Reshaping a nanobody against the toxin RelE

The starting design was a 115-residue nanobody, modelled with its binding loops lying across strands and helices of the addiction module toxin RelE. All structures were predicted, and every effect described comes from a computed assessment of the interface rather than a measurement.

Target sequence: MIYELAFDHRALKEWQKLGHTVREQFKKKLSERLINPRVPAAKLHGHTDRYKIKLRASGYRLVYQVIDEKVVLLVISVGKREGSDVYHMADTR

Starting nanobody: QLQLVESGGGLVQAGGSMRLSCAASRNTARLPMGWHRQAPGKQRELVAKIRREGTDYADSVKGRFTISRDNTKNTVYLQMNSLKVEDTAVYYCAAMVYAIDLDYWGQGTQVTVSS

Predicted complex (target, then binder):
Amino acid sequence: MIYELAFDHRALKEWQKLGHTVREQFKKKLSERLINPRVPAAKLHGHTDRYKIKLRASGYRLVYQVIDEKVVLLVISVGKREGSDVYHMADTR
Amino acid sequence: QLQLVESGGGLVQAGGSMRLSCAASRNTARLPMGWHRQAPGKQRELVAKIRREGTDYADSVKGRFTISRDNTKNTVYLQMNSLKVEDTAVYYCAAMVYAIDLDYWGQGTQVTVSS
């Protein structure tokens, strides 16, 4: 089952501000996660259904939530890891 | 991994009909699906797309081509009628994620229309 991709409206704005190279790297990772969204190594601690994608070279992170009932992968936040801002933004959403 | 496998291509006389199939290795019922084609020396172009809300066609094929899907078989079809020599191309199946401009592609099937 391939998951539908959706964005929190704030995350969509963050996605649209990404540079081309970073966006293309996330697209490659998302293409894999839409097929198999629950990756144990990427699971956020303290969350049942939230996962991360890391781009180590650029320091960007993407947080998504898996909604099995709707077969949706929801992007919660996108940003640089600096100061844990991307994770803090995800927690408020 | 998503695999899209096209079949049904081949040689057909102008005015003839042909049906292409695209089998998906995963359930794709929730994704927009489409057929694109690429003639030699030309850029790939959208031919038809199907989503839950409906279907869309390129002007050059309207009234001649019909896209459909069978959700029980994870298969998308392109019925091509009244074929013309200019329909000669490699036809590709795609599953599309428009929000991020991401497509999953098949390897293509050749359609050759002879006069």

Numbering is sequential along each chain, not by an antibody scheme. The binder's CDR1 lay along the target's N-terminus, and binder R30 and R52 both formed salt bridges with target E4. In CDR3, I100 nestled among target L5, F7, W15, K27 and L30. This design was the first reference, meaning the best so far, from which each variant was made and against which it was judged.

The first variant combined N27V, R52I and L102H. N27 had touched target M1 and shared a backbone hydrogen bond with I2, R52 had paired with target E4, and L102 had rested on target S31. Predicted affinity declined from the reference. No reliable pose emerged, so the lost salt bridge was only a possible cause.

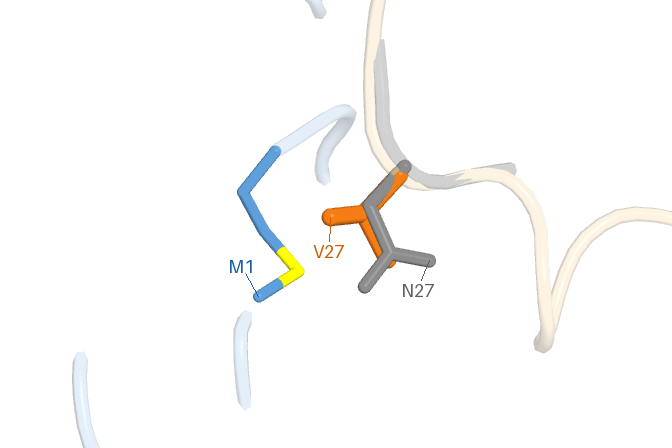
N27V near target M1, overlaid on the reference pose, with the old side chain gray, the new one orange and the target blue. Throughout, dashed lines are the polar contacts of just the one model drawn; the description keeps to bonds found in a majority of the models.

Next came R30N, L31W and Y104L. R30 had reached target E4, K70 and V71, L31 had touched target I2, and Y104 had hydrogen-bonded to the backbone of target S31. With these in place, the target was predicted to be engaged less well. The binder's placement was uncertain, though tryptophan may have been too bulky at 31.

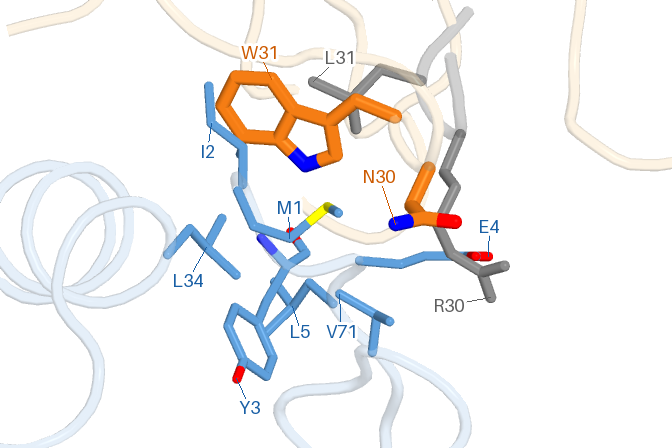
R30N and L31W with target I2, E4 and V71.

V97T, I100V and Y104I altered CDR3 residues that had met target L5, the patch around F7 and W15, and S31, respectively. This variant likely ranked below the reference in predicted binding. It gave no dependable pose, but smaller or more polar side chains plausibly covered the hydrophobic surface less well.

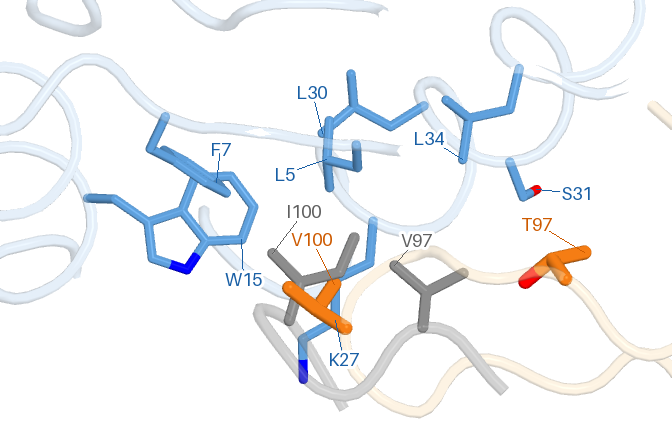
I100V and V97T with target L5, F7, W15 and L34.

N27G and R52T replaced the side chains that had met target M1 and E4. Predicted affinity showed little departure from the reference, which was retained. The pose was unresolved, but the tie suggested that R52's salt bridge was not essential to the starting design.

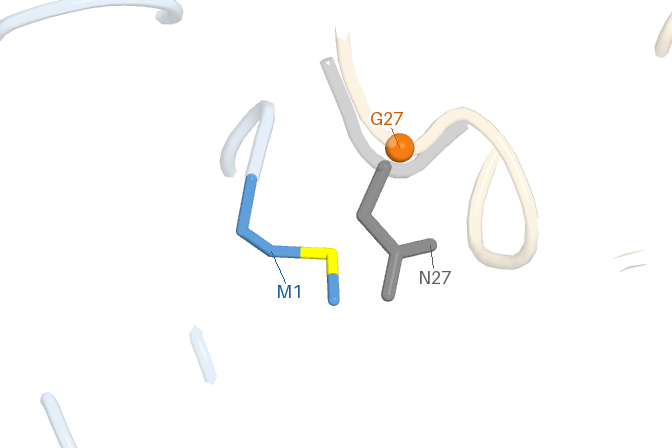
N27G beside target M1.

R30G, L31F and L102Y changed residues that had lain against target E4 and V71, I2, and S31, respectively. Modelled engagement was worse than with the reference. Without a trustworthy pose, neither the flexible glycine nor the added rings could be singled out.

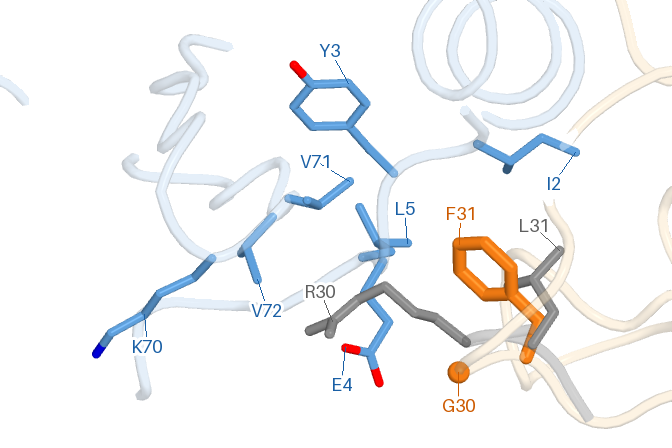
R30G and L31F overlaid on the reference pose, near target I2, E4 and V71.

R30A and L31V shortened the arginine that had bridged to target E4 and the leucine that had touched target I2. The variant ranked far above the reference in predicted binding and replaced it. A30 still touched target V71, while V31 met both I2 and E4. Binder R52 gained hydrogen bonds to the backbone of target K70 and V71, and binder A99 reached target F7. Smaller side chains may have let the binder settle closer, with R52 taking over at K70, although the two mutations were not tested separately.

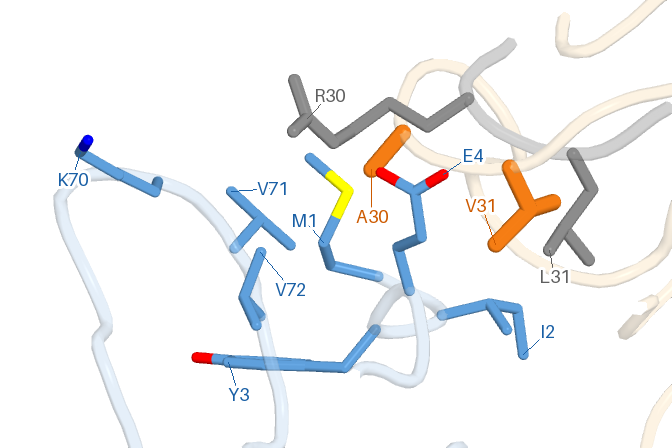
R30A and L31V with target I2, E4, K70 and V71.

N27I, V31F and V97Y followed. N27 had contacted target M1 and I2, V31 target I2 and E4, and V97 target L5 and L34. Predicted affinity fell steeply. No pose could be trusted, but aromatic rings may have overfilled the spaces that held the valines.

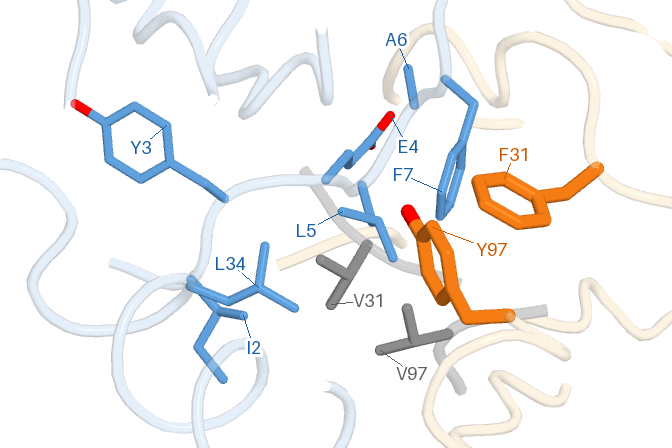
V97Y and V31F with target I2, E4, L5 and L34.

A30R restored arginine beside target V71, together with P32A and M33I. P32 had only grazed target E4, and M33 had no consistent contact. The target was predicted to be engaged less well. R30 again bonded to the backbone of target K70, while binder R52 lost its backbone bonds and binder V31 left target E4. This suggested that the arginines competed for one site, though removing proline could also have loosened the loop.

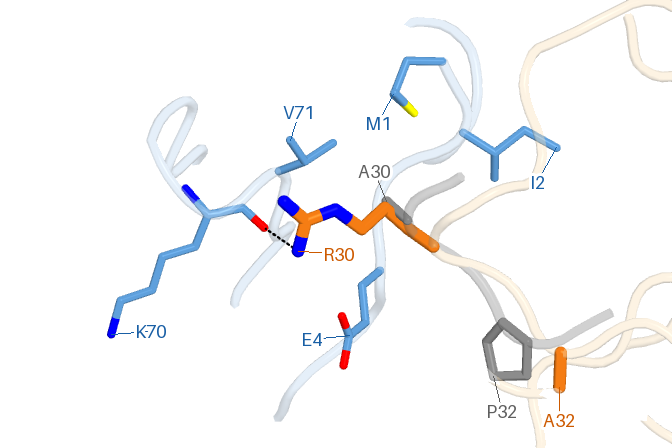
A30R and P32A with target E4, K70 and V71.

V97I alone extended the side chain resting on target L5 and L34. The variant ranked above the reference in predicted binding and was carried forward. I97 kept the same partners, so its extra carbon probably filled the space between these leucines more snugly.

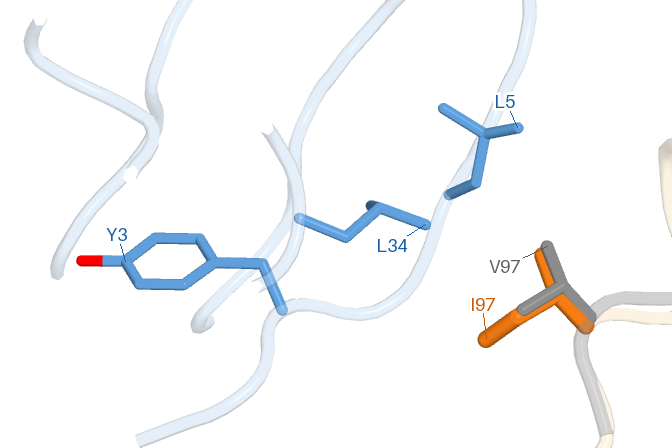
V97I with target Y3, L5 and L34.

A30T, R52Y and Y104N came together. A30 had touched target V71, R52 had bonded to target K70, and Y104 had met target I2 and S31. Predicted affinity dropped sharply. The pose was uncertain, but losing both arginine's hydrogen bonding and the ring at 104 was a plausible cause.

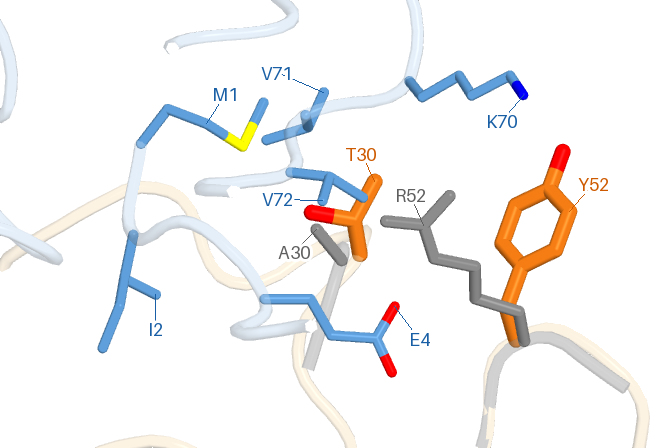
R52Y and A30T overlaid on the reference pose, near target E4, K70 and V71.

Another variant carried R26G, D101L and Y104D. R26 had brushed target M1, I35 and N36, D101's backbone had bonded to target K27, and Y104 had covered target I2 and S31. Modelled engagement was far worse than with the reference. No settled pose was found, though aspartate at 104 might have been costly to bury.

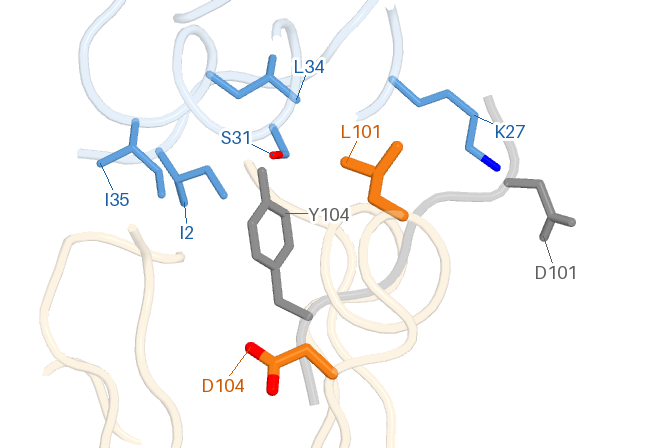
Y104D and D101L overlaid on the reference pose, near target I2, K27 and S31.

R26Q, I97L and Y104F changed the same peripheral arginine, the isoleucine on target L5 and L34, and the tyrosine bonded to target S31. The variant likely ranked below the reference in predicted binding. Q26 gained a bond to the backbone of target M1, but L97 only skimmed its partners, F104 lost the hydrogen bond and the contact with target I2, and binder I100 left target L30. Branching near the backbone at 97 and the hydroxyl at 104 may both have mattered.

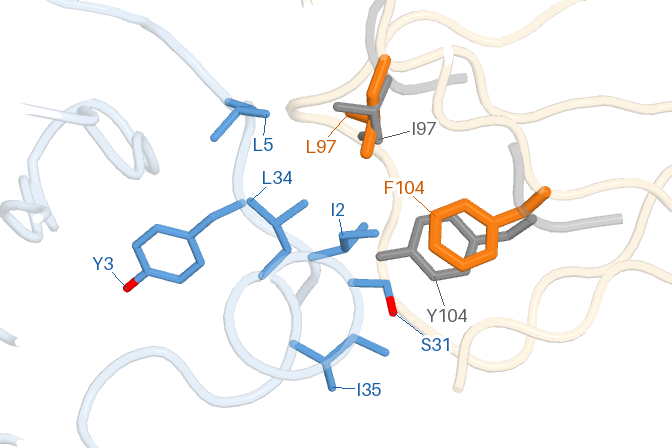
Y104F and I97L with target I2, L5, S31 and L34.

A99I alone enlarged the alanine touching target F7. Predicted affinity showed a large decline. I99 reached target L12 as well as F7, but binder V31 lost target E4 and binder I97 lost target L34. The added bulk may have shifted the binder off its other contacts.

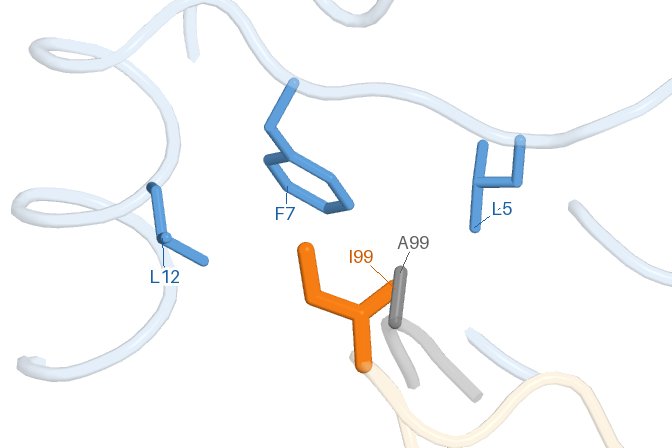
A99I with target L5, F7 and L12.

A99I, at the contact with target F7, was then combined with R51K and D103H, at positions lacking stable target contacts. With these in place, the target was predicted to be engaged better, and the variant became the reference. I99 now lay against target L5, F7 and L12 without the earlier losses. K51 and H103 made no lasting contact, so they perhaps helped the loops accommodate isoleucine, by a route the contacts did not reveal.

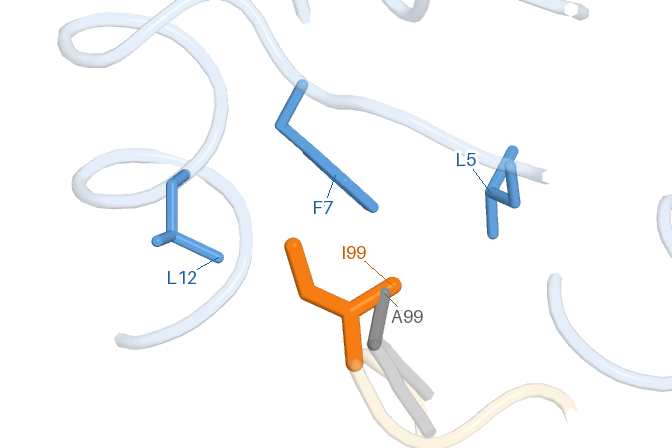
A99I in the combined variant, with target L5, F7 and L12.

G54I added a side chain at a CDR2 position with no regular target partner. The variant ranked alongside the reference in predicted binding and was not kept. I54 found no partner either, and binder R52 lost its bond to target K70 at no evident cost.

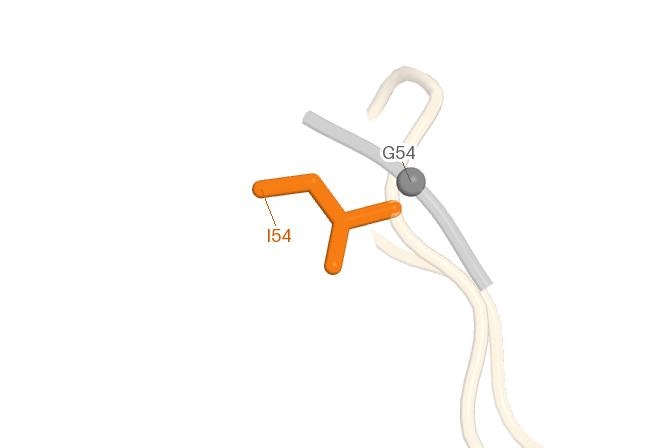
G54I, with no target residue near enough to draw.

M33V and Y98E, at positions without persistent contacts, accompanied D101G, where the backbone had bonded to target K27. Predicted affinity improved, and all three were kept. G101 preserved that bond, which needed no binder side chain, and binder R52 regained a bond to the backbone of target V71. V33 and E98 found no stable partners, so the contacts could not assign the gain to any one mutation.

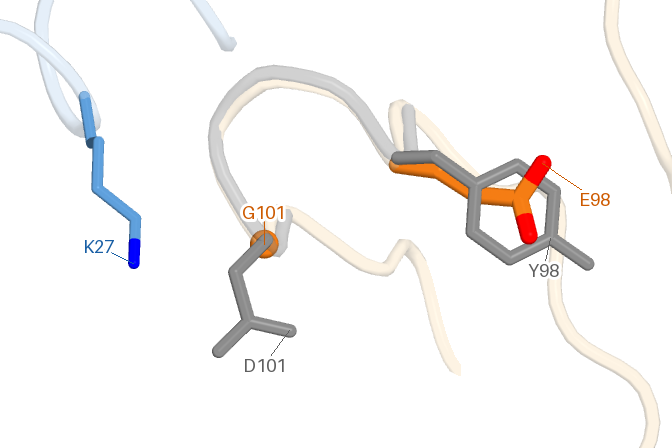
D101G and Y98E with target K27.

This last variant was the best overall, with a confidently modelled interface and predicted binding far better than at the start. It carried R30A, L31V, M33V, R51K, V97I, Y98E, A99I, D101G and D103H.

Final nanobody: QLQLVESGGGLVQAGGSMRLSCAASRNTAAVPVGWHRQAPGKQRELVAKIKREGTDYADSVKGRFTISRDNTKNTVYLQMNSLKVEDTAVYYCAAMIEIIGLHYWGQGTQVTVSS

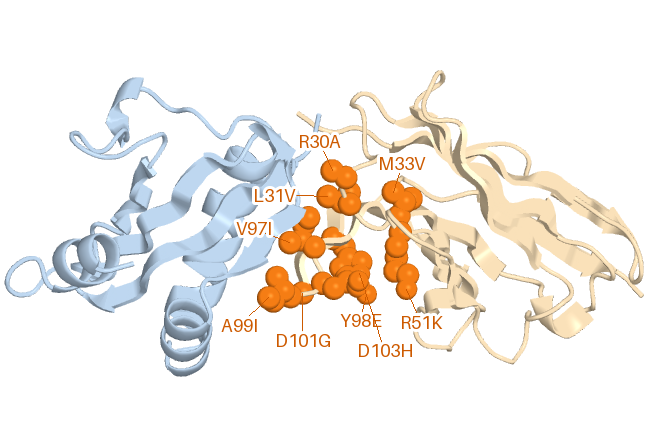
The final complex, with the target pale blue, the binder pale orange and side chains differing from the start as orange spheres.

Overall, the predictions favored a binder that covered the target's hydrophobic L5, F7, L12, W15 and L34 with isoleucines at 97, 99 and 100, although I99 helped only in the company of K51 and H103. They favored keeping binder L102 and Y104 against target S31, with the tyrosine hydroxyl intact, and the backbone bonds from binder 27 and 101 to target I2 and K27. Near target I2, E4 and V71, they preferred compact alanine and valine at binder 30 and 31, with binder R52 reaching the target backbone. The choices to avoid, inferred from combined mutations, were aromatic rings at binder 31 or 97, leucine at 97, a return to arginine at 30, and any of the tested replacements for tyrosine at 104.